# Minibinder variants against CheC

The target was the CheY-P phosphatase CheC from Bacillales.

Target sequence: MDVFSRLDAFQFDVLREVGNIGSGHAVTALSQLLQRRVNMRVPQVKLVPFDEVADAVGGAEAVVAAVFQRVEGDVPGSLYFLMDLVTARQLLETLLGAVPSPEGFSDLERSALQEIGNILSGSYLSSLADLTGLTFQPSIPALAIDMAGALLSVGLHELGRFGDVALVIDTVFAEGETVLDSHFILIPEPEAIDRLFRALGVPLP

Starting binder sequence: MSLREMFKRMVELNRRIQEGDESAKEEYKRILREFYERSAKEDPAMYVFGIIFVTLQIDGTKYYRRRQ

Predicted complex (target, then binder):
Amino acid sequence: MDVFSRLDAFQFDVLREVGNIGSGHAVTALSQLLQRRVNMRVPQVKLVPFDEVADAVGGAEAVVAAVFQRVEGDVPGSLYFLMDLVTARQLLETLLGAVPSPEGFSDLERSALQEIGNILSGSYLSSLADLTGLTFQPSIPALAIDMAGALLSVGLHELGRFGDVALVIDTVFAEGETVLDSHFILIPEPEAIDRLFRALGVPLP
Amino acid sequence: MSLREMFKRMVELNRRIQEGDESAKEEYKRILREFYERSAKEDPAMYVFGIIFVTLQIDGTKYYRRRQ
């Protein structure tokens, strides 16, 4: 067994222990927004090759609500908060007190989804900045509702690159028996990937 | 010790563990447990980044090896 195989086993044991600690804890930002006790399950975190991102979030043809932000600063890139339409409707019902029309979202409902995404993105970027000392300057959020592949393809075109990786955080929120799936996706520009990984303590060759 | 200071210590201890320093493992687990327990109560976004940190020790290493 080589050194890296022993390191992997140690880190997997650490992940298991972390999962036990974090199970059942409320997600502060979302709980405050919803005025409800919402428990976050241990997120699934993975590095996904750029051309596999749509599959990682439920497939290129899945219709999602996406809150998109451009990120500038030390790690320029793109940031997405994605949820399926069932999740989006459940959040809107909780926040606004009425079931959204099946025919689409009103301007008020769209603004609410943008604000939810902005609050969650702000929490994540602020924490990342606090922990790493790096700067992250997010843009004004934009909302789009379309197939995941189409939305991600637009972001890819703006980056002008292929073959890079995305950091995908799959978060599951639970309120009683109700389960809300969401995906938080950070796609750093290729030149910034090493800076981000270095700040996060990733072993470099 | 602040959450930021704990994170910096975790990064340093992880480097020592990668270099074969077995004596760093117990302090690493202790600080990481304290970080997760505090962040889960005080700042869930930082709790998520603790998971990212640990996950990336594995996945980030695989990423760099695949590029060779």

Every structure and binding effect described here was computed, not measured.

## Trial 1: T55Q

The T55Q variant seemed, in prediction, to bind less strongly than the starting design, which remained the incumbent. Binder T55, in helix 3, had rested against target V45. The variant could not be placed reliably, leaving the loss unexplained.

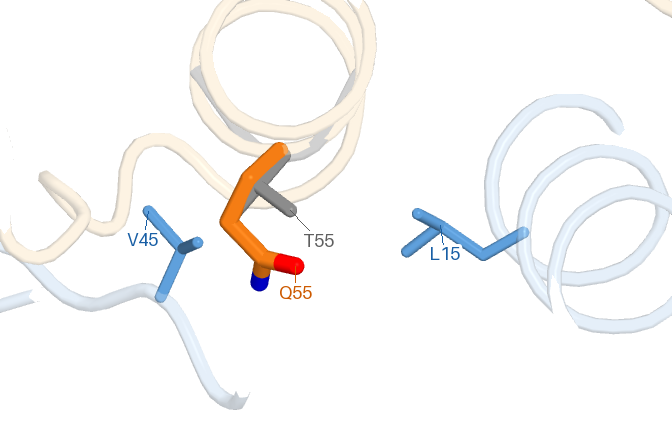
T55Q overlaid on the earlier pose, with the old side chain gray, the new one orange, and target L15 and V45 blue. Each close-up shows one of several predicted models, with close polar atoms joined by dashes; only those that persist from model to model count as bonds in the text.

## Trial 2: A45G+F53V+I58A

With A45G+F53V+I58A, the binder's predicted hold loosened. These helix 3 positions had touched target Y124, L200 and the Q11/F12 pair, respectively. No dependable pose emerged, but all three replacements removed nonpolar surface, which may have thinned the interface.

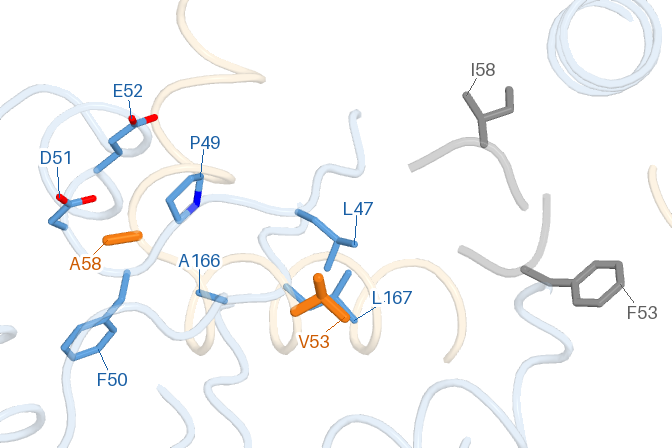
F53V and I58A overlaid on the earlier pose, with target L47, F50 and L167.

## Trial 3: R4M+I52F+I58A

Taken as a whole, R4M+I52F+I58A was predicted to bind less tightly than the incumbent. Binder R4 had hydrogen-bonded to the target's D130 backbone, I52 had nestled among target V45, L167 and I169, and I58 had met target Q11 and F12. The new pose was uncertain, and no single replacement could be blamed.

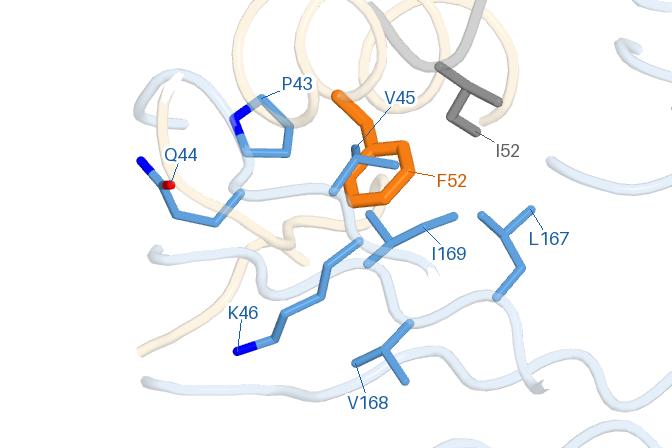
I52F overlaid on the earlier pose, with target V45, L167 and I169.

## Trial 4: R4M+D59V+K62E

For R4M+D59V+K62E, predicted binding went up, and the variant became the incumbent. In helix 1, M4 traded arginine's hydrogen bond for packing against target D130 and L131. In helix 3, V59 reached target F4, V45 and L47, a nonpolar patch plausibly better suited to valine than to aspartate, which had touched only L47.

Binder K62 had lacked a steady partner, whereas E62 met target V3 and hydrogen-bonded to Q11, though near the like-charged D8. The whole pose also shifted, and the credit could not be divided.

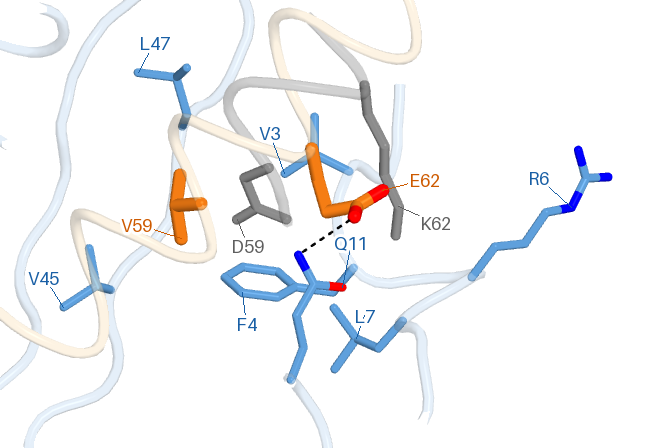
D59V and K62E with target V3, F4, Q11, V45 and L47.

## Trial 5: L32R+V59T

When L32R+V59T was assessed, it fell far short of the incumbent in predicted binding. Binder L32, in helix 2, had lain against target E17, and V59 against target F4, V45 and L47. Adding charge and polarity at packed positions may have been costly, but no trustworthy pose confirmed this.

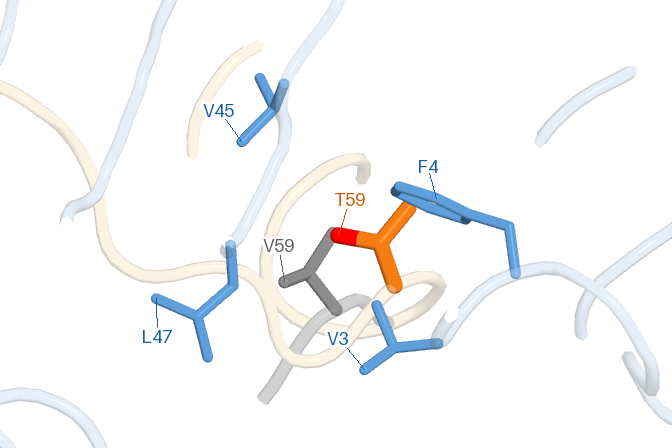
V59T overlaid on the earlier pose, with target F4, V45 and L47.

## Trial 6: L56V

Making L56V would probably compromise binding, according to the prediction. In helix 3, valine kept leucine's target partners V45, L167 and L200 and added F197, while binder Y47 lost its hydrogen bond to target H25. The shorter side chain may have filled this hydrophobic site less snugly.

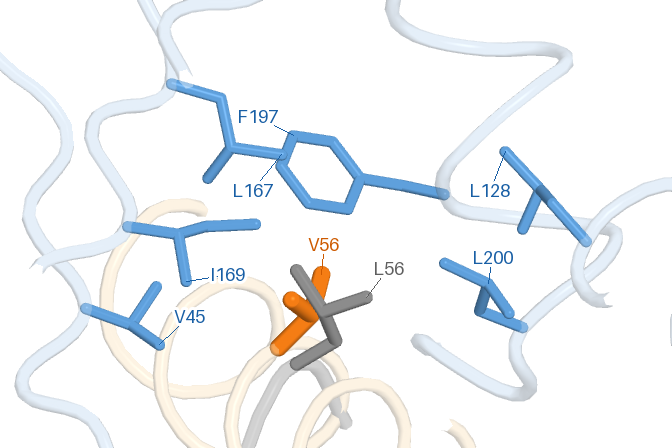
L56V with target V45, L167, F197 and L200.

## Trial 7: F53V+T55Q

The F53V+T55Q variant appeared in the computation to bind more strongly than the incumbent, and replaced it. Binder V53 kept target L131 but lost L200. Binder Q55 retained the contact with target V45 and added hydrogen bonds to the backbone of P43 and V45, suggesting that the longer amide could reach a strand edge that threonine could not.

Both replacements had appeared in weaker variants in trials 1 and 2, so their value apparently depended on their pairing or on the changes from trial 4.

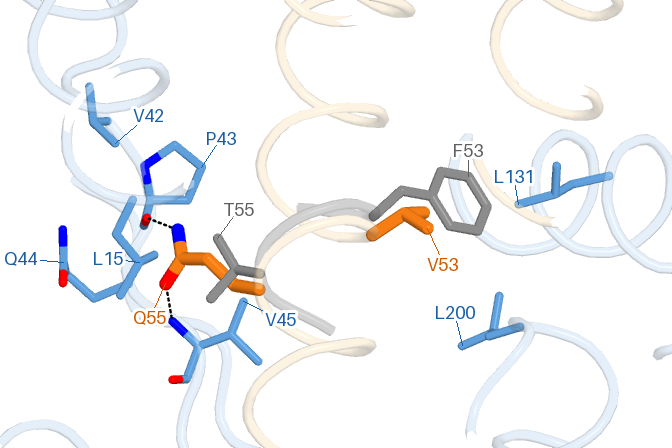
T55Q and F53V with target P43, V45, L131 and L200.

## Trial 8: I58E

With I58E, the modelled grip on the target loosened sharply. Binder I58 had packed against target Q11 and L15. The variant had no reliable pose, but burying a carboxylate beside leucine would plausibly be unfavorable.

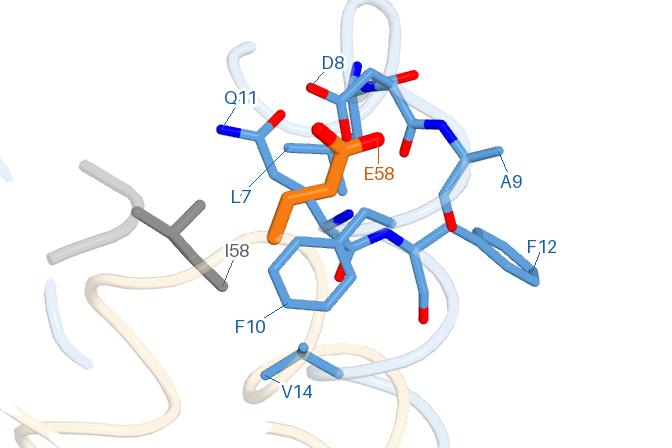
I58E overlaid on the earlier pose, with target L7, D8, Q11 and F12.

## Trial 9: N14L+P44H

Taken as a pair, N14L+P44H was expected to bind far less tightly than the incumbent. Binder N14, in helix 1, had hydrogen-bonded to the target's G201 backbone, and P44, at the start of helix 3, had touched target V27. Losing either the amide or proline's rigidity could have mattered; the new pose was too uncertain to tell.

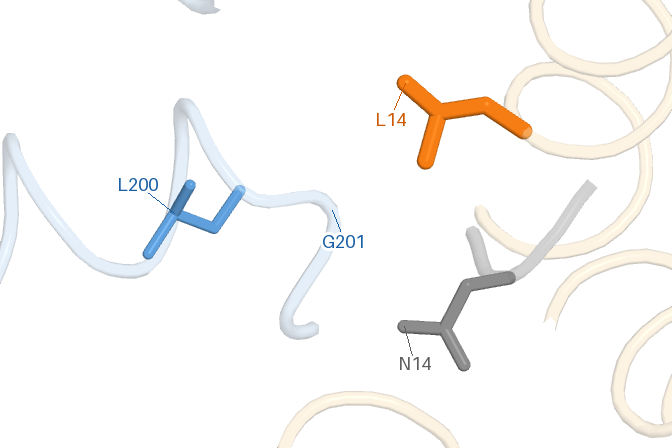
N14L overlaid on the earlier pose, with target L200 and G201.

## Trial 10: R33K+V48I+I52F

For R33K+V48I+I52F, computed binding went down steeply. Binder R33, in helix 2, had formed a salt bridge with target E17. Binder V48 had met target M40, and I52 had sat among target P43, V45, Y124 and I169. Enlarging these helix 3 neighbors may have crowded the interface, although no credible pose was available to check.

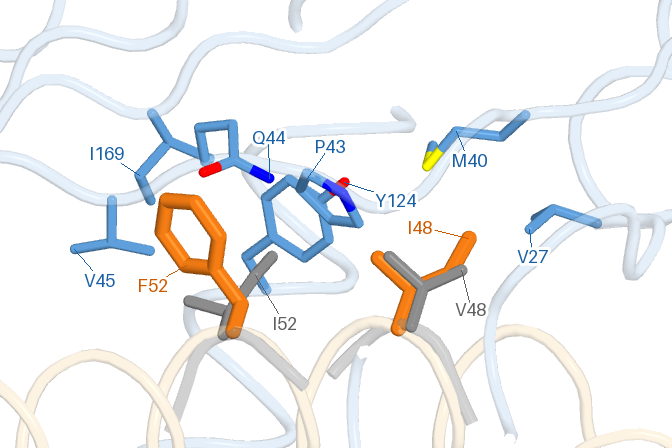
I52F and V48I overlaid on the earlier pose, with target M40, P43, Y124 and I169.

## Trial 11: Q55W+T61L+E62Q

On assessment, Q55W+T61L+E62Q was predicted to underperform the incumbent by a wide margin. Binder W55 spread across target F4, L15, Q44 and V45, keeping the backbone hydrogen bond to P43 but losing that to V45. Binder L61 leaned on target V202 and P203, which threonine had only grazed. Binder Q62 still bonded to target Q11 and exchanged V3 for R6.

The added contacts did not explain so large a drop; tryptophan's bulk or the lost bond may have contributed.

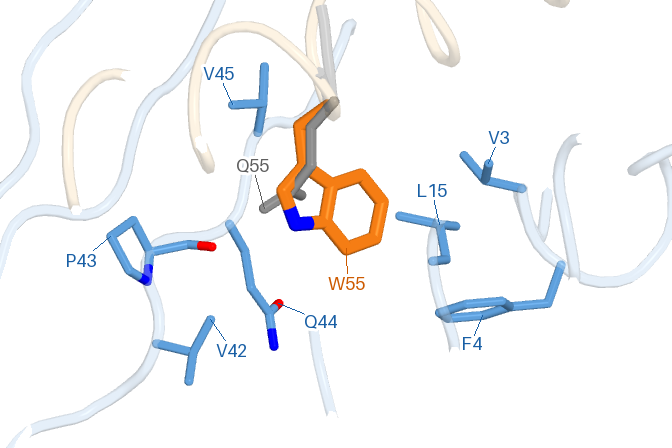
Q55W with target F4, L15, P43, Q44 and V45.

## Trial 12: R33K+I52F

If R33K+I52F were made, binding would be expected to suffer severely. As in trial 10, the binder's salt bridge to target E17 and its packing around target V45 and I169 were at stake, and no clear pose resulted. V48I was therefore unnecessary for a large loss. Every variant containing I52F fared worse, hinting at too little room for the ring, but that replacement was never tested alone.

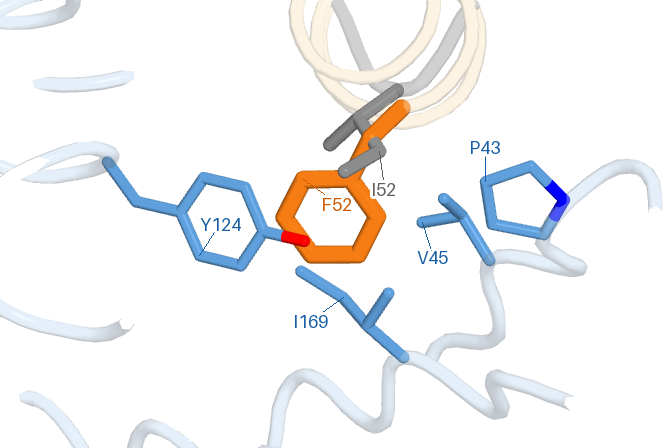
I52F overlaid on the earlier pose, with target P43, V45, Y124 and I169.

## Trial 13: I17V

The I17V variant seemed, as modelled, to bind less strongly than the incumbent. This helix 1 position touched target F10 before and after, though valine may have covered less of the ring. Contacts elsewhere were both gained and lost, including the loss of binder K8's hydrogen bond to target D130, so the cause remained unclear.

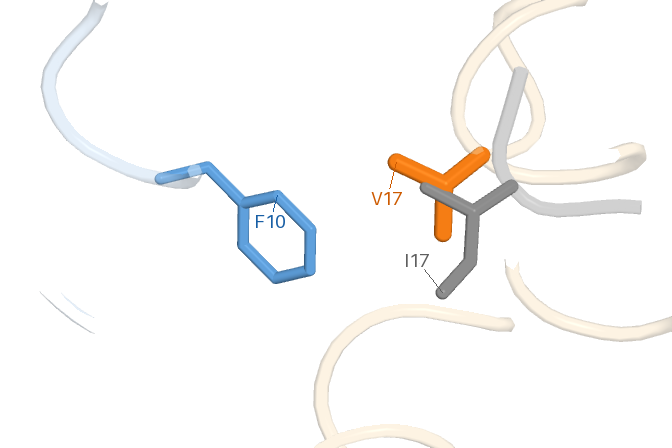
I17V with target F10.

## Trial 14: F7L

With F7L, the predicted hold tightened greatly, and the variant became the incumbent. Binder F7, in helix 1, had packed against target L131, which leucine only brushed. The contacts did not explain the gain, though a smaller side chain might have let the binder's helices settle more comfortably.

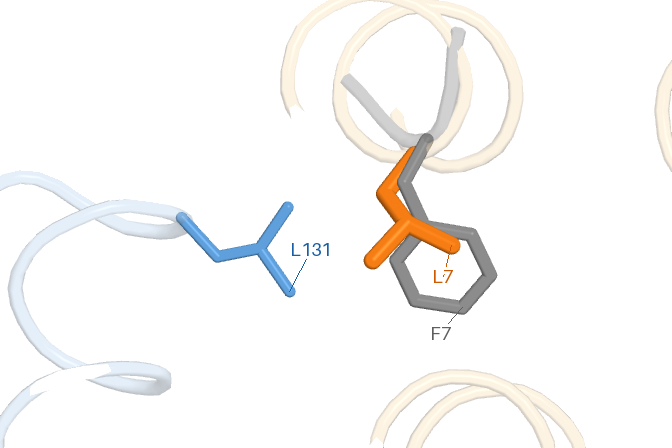
F7L with target L131.

## Trial 15: M4F+A45N

Judged by the prediction, the M4F+A45N variant may well have bound less tightly than the incumbent. Binder F4 kept methionine's target partners D130 and L131. Binder N45 hydrogen-bonded to the target's T28 backbone, whereas alanine had merely skimmed A29. Binder K8, however, lost its contacts with target D130 and L131, possibly outweighing the new bond.

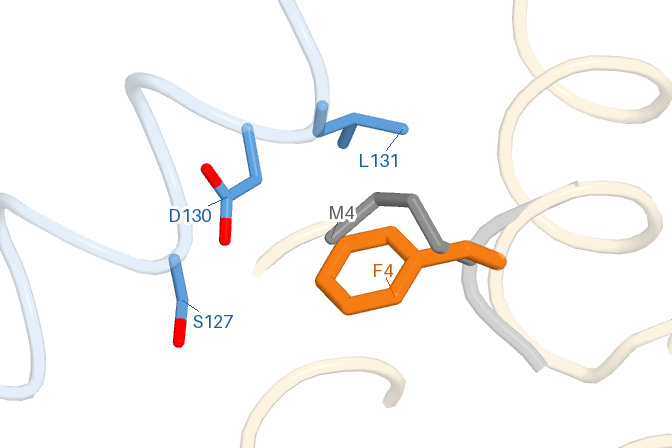
M4F with target S127, D130 and L131.

## Trial 16: K8D

For K8D, predicted binding went down. Binder K8, in helix 1, had donated a hydrogen bond to the target's D130 backbone and lain along L131. Aspartate lost the bond and scarcely reached L131, probably because it is short and lacks a donor.

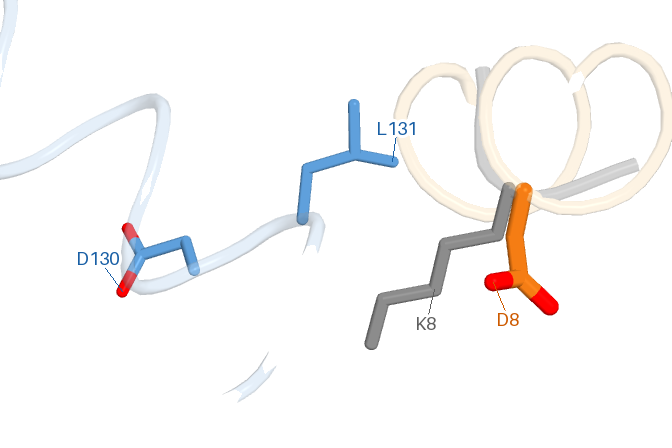
K8D with target D130 and L131.

## Trial 17: I51M+Y64E

Once assessed, I51M+Y64E underperformed the incumbent in computed binding. In helix 3, M51 kept target V18 and P43 and added V42. Binder Y64 had hydrogen-bonded to target D194 and covered F197, V202, L204 and P205. Binder E64 packed only against L204 and brought a like charge near D194. That exchange seemed the likelier cause, despite a new salt bridge from binder R67 to target D194.

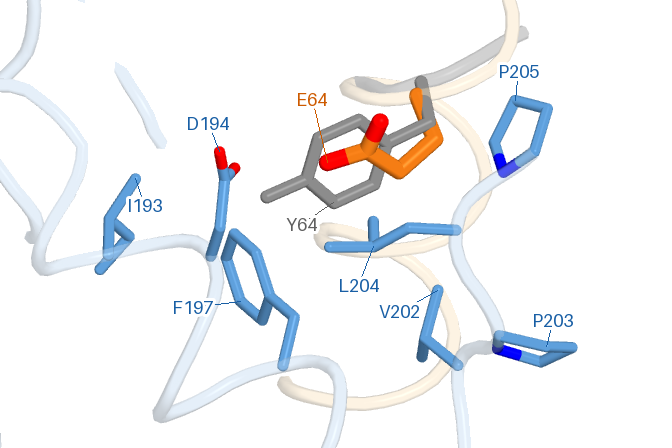
Y64E with target D194, F197, V202, L204 and P205.

## The resulting design

The best design came from trial 14. It carried R4M+F7L+F53V+T55Q+D59V+K62E and was predicted to bind far better than the start.

Final sequence: MSLMEMLKRMVELNRRIQEGDESAKEEYKRILREFYERSAKEDPAMYVFGIIVVQLQIVGTEYYRRRQ

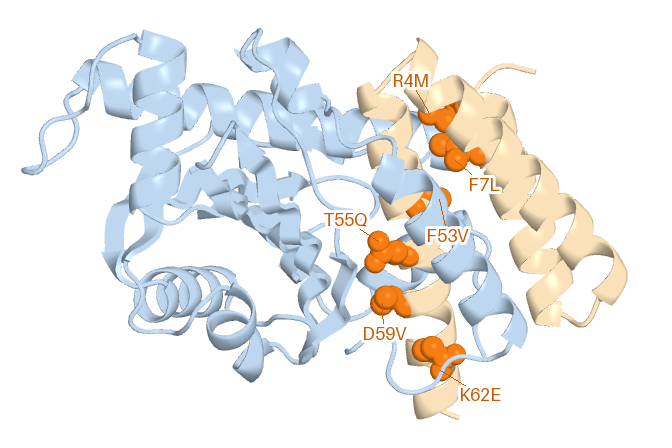
The final complex, with the target pale blue, the binder pale orange and side chains differing from the start as orange spheres.

## What CheC wants from a binder

The predictions favored a largely aliphatic face on helix 3, with binder I52, L56 and V59 around target V45, and I58 against target L15. Glutamine at binder position 55 bonded to the target's strand backbone and was favored alongside V53 in the shifted pose. Tyrosine at 64 offered both a ring for target F197 and a hydrogen bond to D194.

On helix 1, the predictions preferred leucine over phenylalanine at 7, lysine over aspartate at 8, and isoleucine over valine at 17. The best design also kept binder N14's bond to target G201 and, on helix 2, L32's packing and R33's salt bridge to target E17.

The clearest things to avoid were acidic residues at binder positions 8 and 58 and shortening to valine at 17 or 56. Aromatic bulk at 52 or 55 and glutamate at 64 also looked unfavorable, although they were tested only in combinations.